Side-chain mutations in a minibinder against a gamma-glutamylcyclotransferase family protein

The target is a gamma-glutamylcyclotransferase family protein from Endopterygota, or possibly one domain of it: MLMLKGVTTKEMNLHKIFVYGTLKRNEPNHSWFAKNAEGYYKYIGDAKTVEKLPLIIATKYNVPFILKSPGNGTNIIGEVYEVDDKVFADLDILEEYPDFYTREQFDVTLLNGGSSVKVWIYVIQNFNPKLLNETYYESYSNSGSHGKPYDPRDASTLEELNA

The starting design is a 65-residue minibinder: QSPAVRALLEAYQRLRRSPASRREKIRQFFEAFRRAREAARNDPEARQELAEVFRQAIAELRRQQ

This is the structural model for those sequences.
């Protein structure tokens, strides 16, 4: 199956993933990594996007989304994880890639040393441009003062984001 | 057929008929899969079947929308 017990004779393919929403530590879906992912994952550090991107909270389920509109928004603070092919495939399922989220590579700067690394970010590519008028966040917290607590019944759709 | 595999198939059928959103169904099915793998922790053949069932069921759940 996958690398177990920390010893393998196979070379792993490792991917850097930037999470910015409910998968962050201390956020509602973080436990998915430990409970439901099948494979290797490792928290690398907090990071900030080099490029500005719009991080908004949208739909009636109050979901944090990065919109694919580079140059707009903020330099977003999030978390970098290193994952193997299996966890990466599981994330694609969880995020409904490519039917809901797409994913793109961006540069981020690690906050604990200033290193720049290229990471995958799940973003919304197709959205009504009026969403660019929403409040932009630098960092997401479910318990933040925005008044939009995440609803774990999340049934958000692209139709909603294009309405 | 292994009880763990049957349990995962039953979870899929329940979720398929459920009014829950596709997104919620996928999350719940990850949990059902975790439980089934734990139940089959000492049965490598069943664990292989569980992985195959999981992939097929996910594909079907994604087609619902």
């Amino acid at each position: 199956m996958l690398m177990l017990k920390g010893v393998t004779t196979k070379e792993m393919n490792l991917h850097k993933i930037f999470v910015y929403g409910t998968l962050k530590r201390n956020e509602p879906n973080h436990s998915w990594f430990a409970k439901n992912a099948e494979g290797y994952y490792k928290y690398i550090g907090d990071a900030k996007t080099v490029e500005k991107l719009p991080l908004i909270i949208a739909t009636k389920y109050n979901v944090p989304f990065i919109l694919k509109s580079p140059g707009n928004g903020t330099n977003i603070i999030g978390e970098v994880y290193e994952v193997d092919d299996k966890v990466f495939a599981d994330l694609d399922i969880l995020e409904e890639y490519p039917d809901f989220y797409t994913r793109e590579q961006f540069d981020v700067t690690l906050l604990n040393g200033g290193s720049s690394v290229k990471v995958w970010i799940y973003v919304i590519q197709n959205f009504n441009p009026k969403l660019l008028n929403e409040t932009y966040y630098e960092s997401y917290s479910n318990s933040g003062s925005h008044g939009k607590p995440y609803d774990p019944r999340d049934a958000s759709t692209l139709e909603e984001l294009n309405a | 057929q292994s009880p763990a595999v049957r349990a995962l198939l039953e979870a899929y059928q329940r979720l398929r008929r459920s009014p829950a959103s596709r997104r919620e169904k996928i999350r719940q099915f990850f949990e059902a899969f975790r439980r089934a793998r734990e139940a089959a922790r000492n049965d490598p053949e069943a664990r292989q079947e569980l992985a195959e069932v999981f992939r097929q069921a996910i594909a079907e759940l994604r087609r619902q929308q």

The site on the target has a helical part, where Trp32, Ile93 and Leu94 offer nonpolar surface beside Lys35 and Asp90. Loops add Asn36, Phe100 and several acidic residues, including Glu38, Glu96, Asp99 and Asp154. The binder meets this site mainly through its second helix, with support from its third. All structures here are computer models, and the effects on binding are predicted from them rather than measured. Each design mutates the best binder so far, called the working design, and is compared with it.

In the first design, phenylalanine 30 to isoleucine is a large predicted loss for binding. Binder Phe30, in the second helix, rests against target Trp32, Asn36, Asp90, Ile93 and Leu94. With isoleucine the binder has no reliable placement, suggesting that a short, branched side chain cannot cover the same surface as the ring.

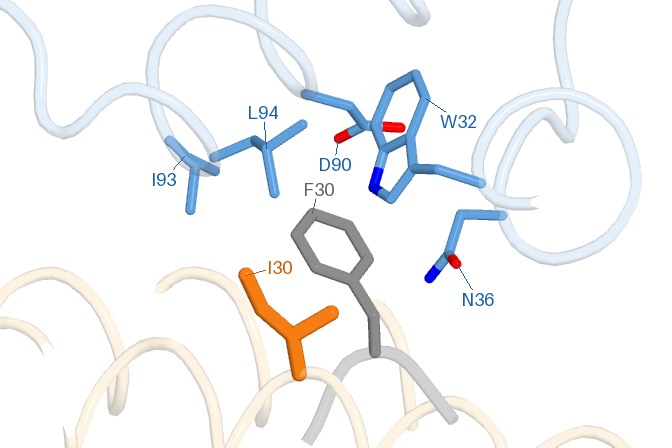
Phenylalanine 30 (gray) to isoleucine (orange), with target Trp32, Asn36, Asp90, Ile93 and Leu94 in blue. The close-ups each come from a single predicted structure, whose polar contacts are dashed; the text follows the consensus of the predictions, so the two can differ.

The variant with phenylalanine 30 to methionine and glutamate 31 to serine is predicted to be a weaker binder than the working design. Of the ring's target partners, Met30 keeps only Asp90 and Ile93, while the neighboring Ser31 loses glutamate's hydrogen bond to target Asn36. Binder Ser21, Arg22 and Arg27 gain contacts, but Arg34 and Arg37 lose packing. The cost cannot be assigned to either mutation alone.

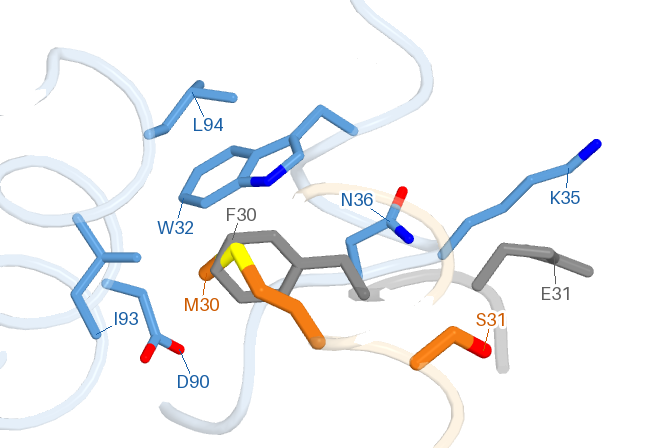
Phenylalanine 30 to methionine and glutamate 31 to serine, with target Trp32, Lys35, Asn36, Asp90, Ile93 and Leu94.

Following phenylalanine 30 to tyrosine, the target is expected to be bound far worse than by the working design. Tyrosine adds only a hydroxyl, yet the model no longer settles on a complex. A polar ring tip may be costly to bury among target Trp32, Ile93 and Leu94.

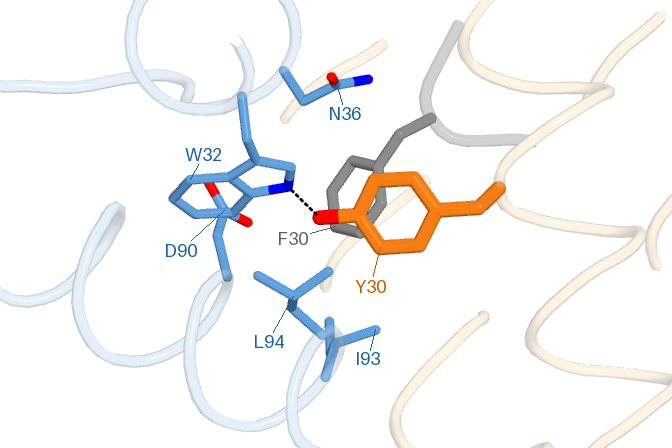
Phenylalanine 30 to tyrosine, with target Trp32, Asn36, Asp90, Ile93 and Leu94.

Arginine 23 to histidine with phenylalanine 30 to methionine is a large computed loss for binding. Binder Arg23, early in the second helix, forms salt bridges with target Glu96 and Asp154 and lies against Phe100. Histidine is shorter and mostly uncharged, so this design probably weakens charge pairing and nonpolar packing together, although its structure is too uncertain to show this.

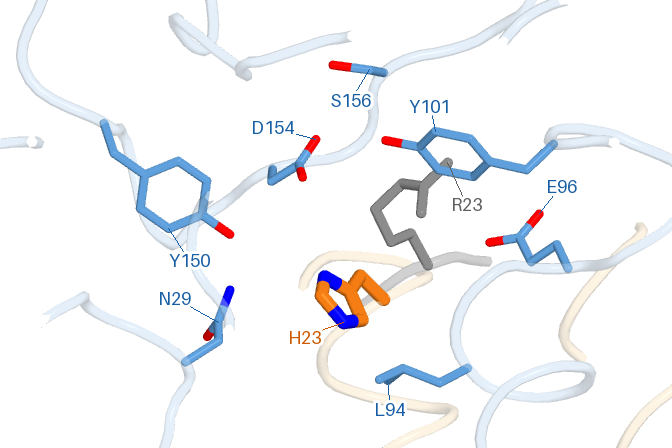
Arginine 23 to histidine, with target residues including Glu96, Tyr101, Tyr150 and Asp154.

The variant with arginine 34 to phenylalanine and arginine 47 to lysine is modelled as a stronger binder than the working design. In the second helix, Arg34 leans only on target Lys35, whereas Phe34 also reaches Trp32 and Asn36, plausibly extending the nonpolar interface. In the third helix, Lys47 grazes target Glu38, where arginine has no lasting contact. Binder Phe30 and Glu31 release target Asn36, and Glu31 pairs with target Lys35. Both mutations are carried forward, their separate contributions unknown.

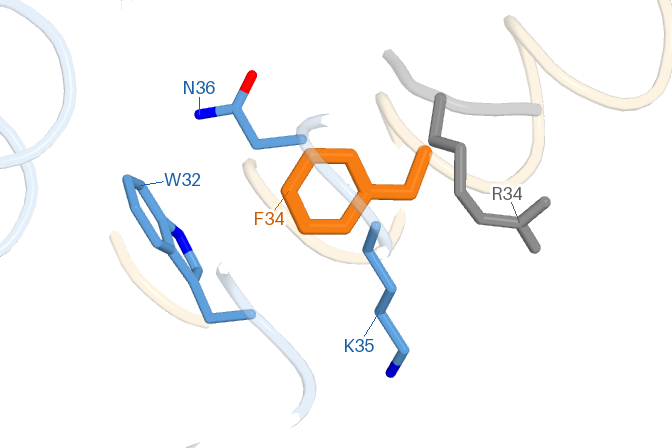
Arginine 34 to phenylalanine, with target Trp32, Lys35 and Asn36.

Following phenylalanine 34 to tyrosine and phenylalanine 54 to histidine, predicted binding is far worse than for the working design. No dependable complex emerges. Tyrosine adds a hydroxyl to the ring beside target Trp32. Binder Phe54, in the third helix, only brushes target Asp90 and Ile93, so histidine there might instead disturb the binder's own packing. Either change could be responsible.

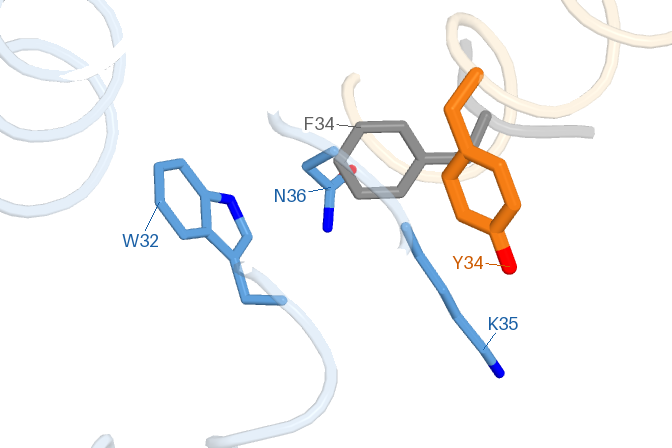
Phenylalanine 34 to tyrosine, with target Trp32, Lys35 and Asn36.

Phenylalanine 30 to leucine with phenylalanine 34 to leucine is a large predicted loss for binding. Both rings that meet target Trp32 are removed, and the binder's position becomes uncertain. Leucine is also nonpolar, which suggests that size or flat aromatic shape matters at one or both positions.

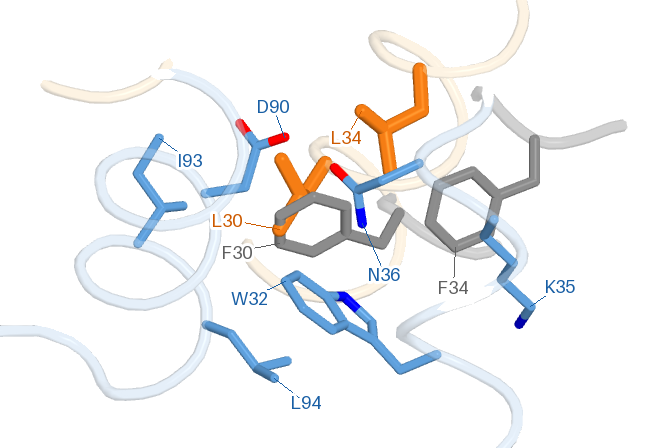
Phenylalanines 30 and 34 to leucine, with target Trp32, Lys35, Asn36, Asp90, Ile93 and Leu94.

The variant with glutamate 24 to glutamine and glutamate 31 to aspartate is predicted to be a far stronger binder than the working design. Binder Glu24, early in the second helix, only skims the target loop from Arg153 to Ala155. Gln24 hydrogen bonds to the Arg153 backbone and rests on Ala155. Its amide can donate a hydrogen bond, and it also removes a negative charge near target Asp154. Binder Asp31 keeps the salt bridge to target Lys35 with a shorter side chain. The new contacts are at position 24, but neither mutation is tested alone, and both are kept.

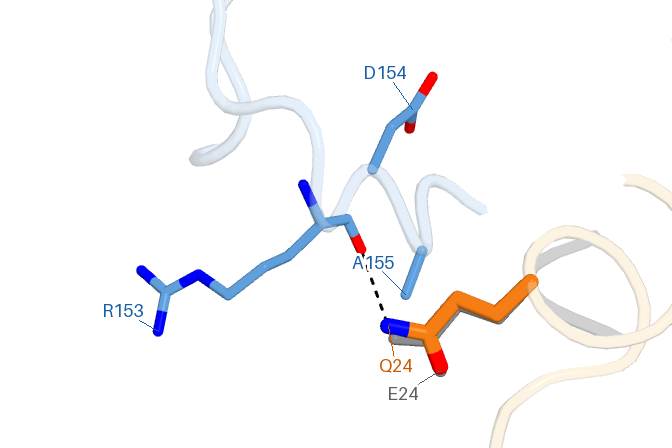
Glutamate 24 to glutamine, with target Arg153, Asp154 and Ala155.

Following glutamine 1 to methionine, the target is expected to be bound about as well as by the working design. This residue lies in the loop at the binder's amino terminus and has no persistent target contact in either form. Gln1 stays.

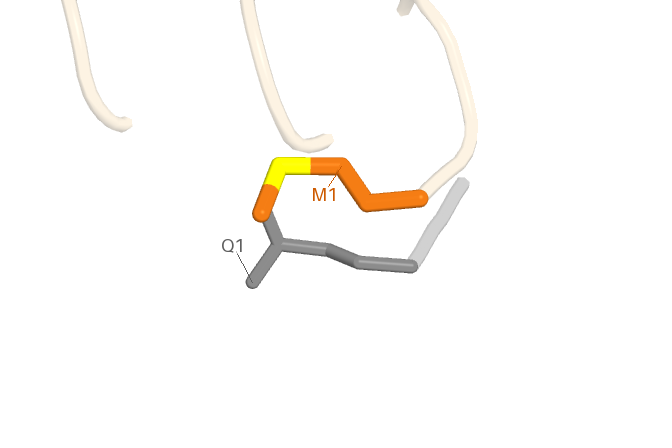
Glutamine 1 to methionine, with no target residue near enough to draw.

Arginine 23 to histidine, now alone, is a computed loss for binding. His23 keeps the packing against target Glu96, Phe100 and Asp154 to Ser156, and hydrogen bonds to Glu96 and the Ser156 backbone. However, the salt bridges to Glu96 and Asp154 disappear, as does that between binder Arg22 and target Asp99. Hydrogen bonds appear to be an incomplete substitute for positive charge among these acidic loops.

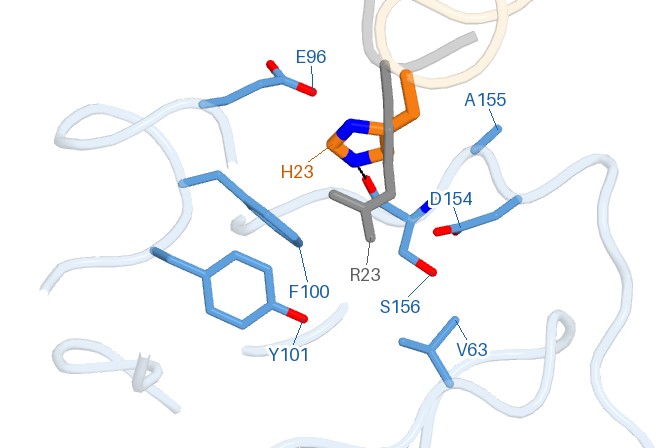
Arginine 23 to histidine, with target residues including Glu96, Phe100, Asp154, Ala155 and Ser156.

The phenylalanine 30 to tyrosine variant of the current binder is predicted to be weaker than the working design. This time a complex can be modelled. Tyr30 keeps target Trp32 and Ile93 and hydrogen bonds to Asp90, but loses packing against Asp90 and Leu94. Binder Arg62 gains contact with target Ile93 and loses its salt bridge to Asp99. The hydroxyl finds a partner, yet apparently does not repay what is lost.

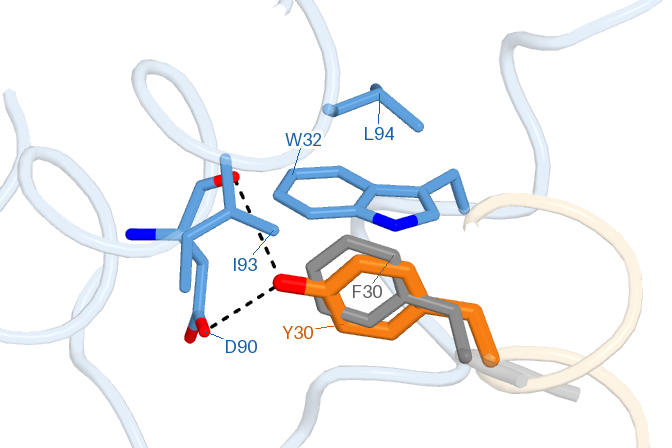
Phenylalanine 30 to tyrosine, with target Trp32, Asp90, Ile93 and Leu94.

Following arginine 22 to glutamine and arginine 62 to tyrosine, modelled binding is far worse than for the working design. Arg22, in the second helix, forms salt bridges with target Glu96 and Asp99, and Arg62, in the third, also pairs with Asp99. Their neutral replacements hydrogen bond to the same loop, and binder Arg55 gains a salt bridge to target Asp90. This loop again seems to favor positive charge, though the two arginines' shares are unresolved.

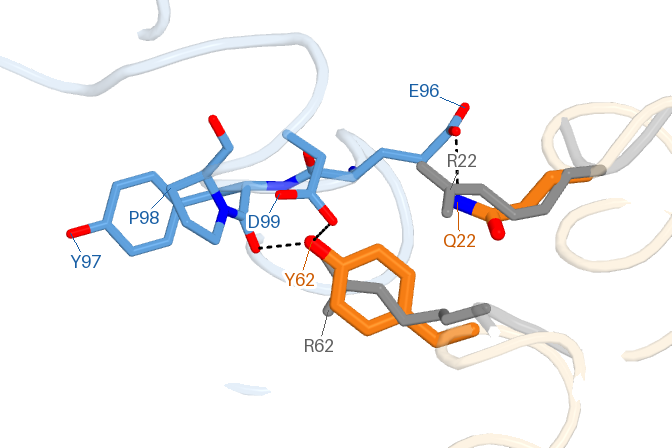
Arginine 22 to glutamine and arginine 62 to tyrosine, with target Glu96, Tyr97, Pro98 and Asp99.

Arginine 37 to valine is a predicted gain for binding. Arg37, late in the second helix, forms a salt bridge with target Glu38 and a hydrogen bond to the Lys35 backbone, but also sits near the like charge of target Lys86. Val37 simply rests against Glu38. Relief of that repulsion may outweigh the lost polar contacts, so a salt bridge is best judged together with its surroundings. Val37 joins the working design.

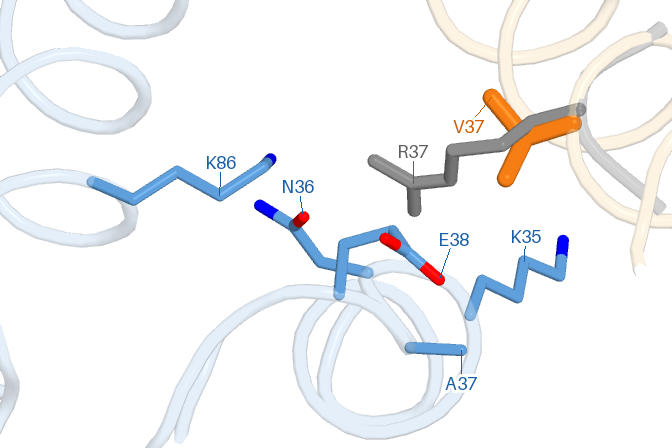
Arginine 37 to valine, with target Lys35, Asn36, Ala37, Glu38 and Lys86.

The variant with arginine 22 to glutamine and phenylalanine 30 to leucine is computed to be a far weaker binder than the working design. It gives up both a charge paired with target Glu96 and Asp99 and the ring against target Trp32, Ile93 and Leu94. No trustworthy arrangement results, and the two effects cannot be separated.

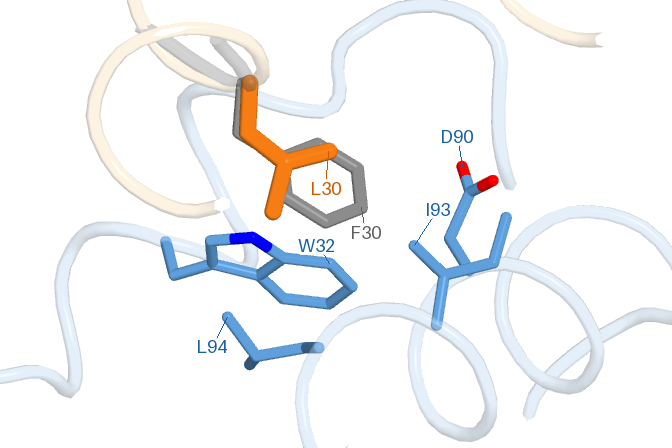
Phenylalanine 30 to leucine, laid onto the earlier design's pose, with target Trp32, Asp90, Ile93 and Leu94.

Following phenylalanine 30 to isoleucine in the current binder, the target is expected to be bound far worse than by the working design. As in the first design, the binder cannot be placed reliably. The mutations adopted since then do not seem to relieve its dependence on this ring.

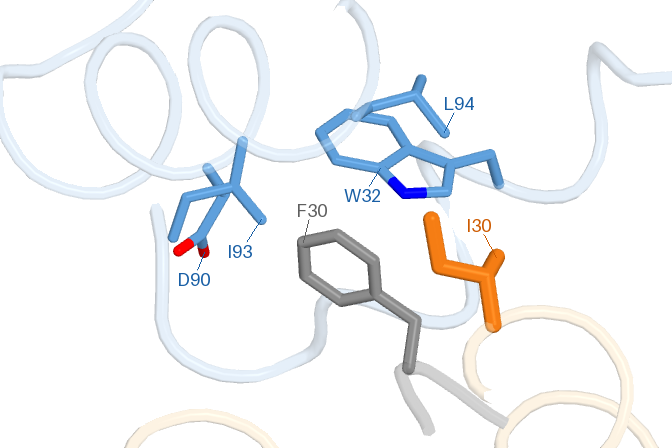
Phenylalanine 30 to isoleucine, with target Trp32, Asp90, Ile93 and Leu94.

Glutamine 24 to methionine with arginine 62 to phenylalanine is a large predicted loss for binding. These nonpolar side chains cannot reproduce Gln24's hydrogen bond to the target Arg153 backbone, or Arg62's bonds to the target Tyr97 backbone and Asp99. Either loss might explain the result, but the complex is too poorly defined to tell.

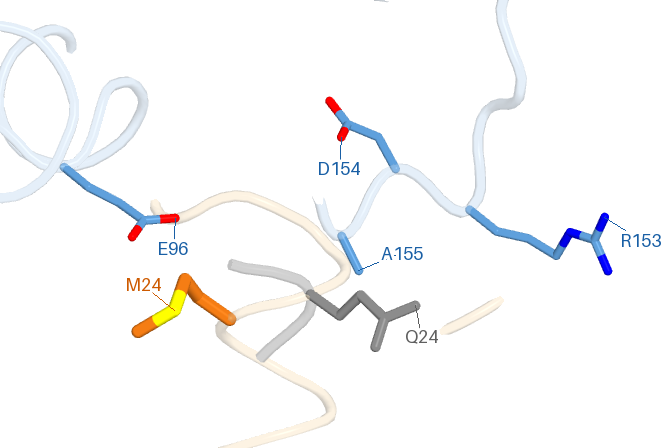
Glutamine 24 to methionine, with target Glu96, Arg153, Asp154 and Ala155.

The variant with glutamine 24 to phenylalanine and valine 37 to arginine is modelled as a far weaker binder than the working design. Phe24 lies against target Arg153 but lacks the backbone hydrogen bond and the Ala155 contact, and binder Arg22 and Arg23 lose some packing. Arg37 returns a positive charge near target Lys86. The earlier comparison at position 37 suggests that this reversal costs something, and Phe24 probably adds to it.

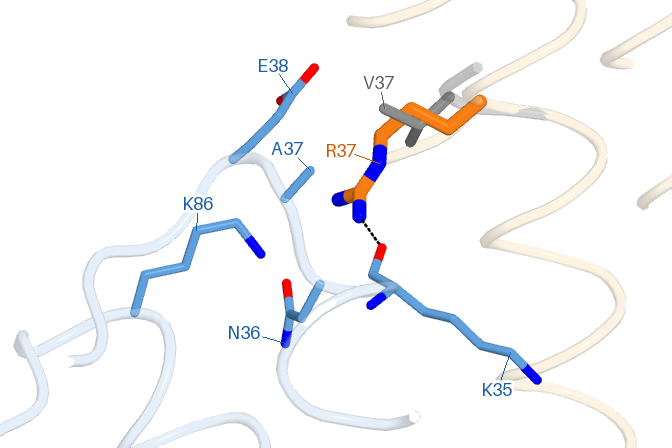
Valine 37 to arginine, with target Lys35, Asn36, Ala37, Glu38 and Lys86.

The best design overall carries glutamate 24 to glutamine, glutamate 31 to aspartate, arginine 34 to phenylalanine, arginine 37 to valine and arginine 47 to lysine. Its interface is modelled with confidence, and it is predicted to bind far better than the starting design.

Its sequence is: QSPAVRALLEAYQRLRRSPASRRQKIRQFFDAFFRAVEAARNDPEAKQELAEVFRQAIAELRRQQ

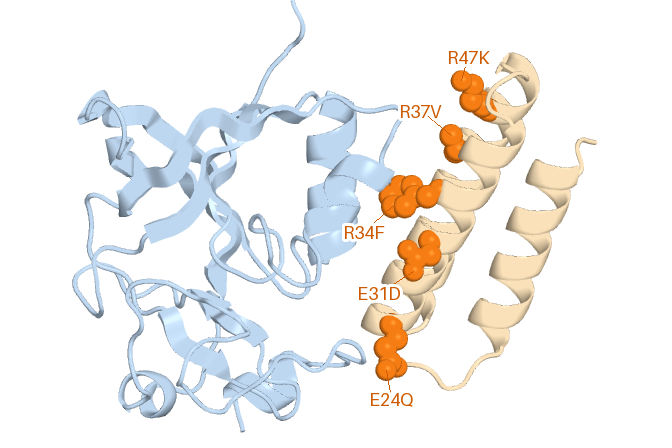
The whole final complex, with the target pale blue, the binder pale orange and the side chains that differ from the start as orange spheres.

Against this target, the predictions favor aromatic packing on the helical part of the site and positive charge toward the acidic loops. Binder Phe30 covers target Trp32, Ile93 and Leu94, extended by binder Phe34 at Trp32 and by binder Ile26 and Ile58 at Ile93. Binder Arg22, Arg23 and Arg62 engage the target's Glu96, Asp99 and Asp154, with further modelled salt bridges from binder Arg27 to Asp154 and Lys47 to Glu38. The favored design also has a neutral hydrogen bond donor at position 24 for the target Arg153 backbone, an acid at 31 for target Lys35, and a small uncharged residue at 37. The evidence is firmest at binder positions 23, 30 and 37, where single mutations isolate the effect.

The predictions disfavor aliphatic or hydroxyl-bearing replacements for binder Phe30, trading the salt bridges around target Glu96, Asp99 and Asp154 for neutral hydrogen bonds, and an arginine near target Lys86. Less certainly, because those mutations come in pairs, they also disfavor an acidic or bulky nonpolar residue at binder position 24, and leucine or tyrosine at 34.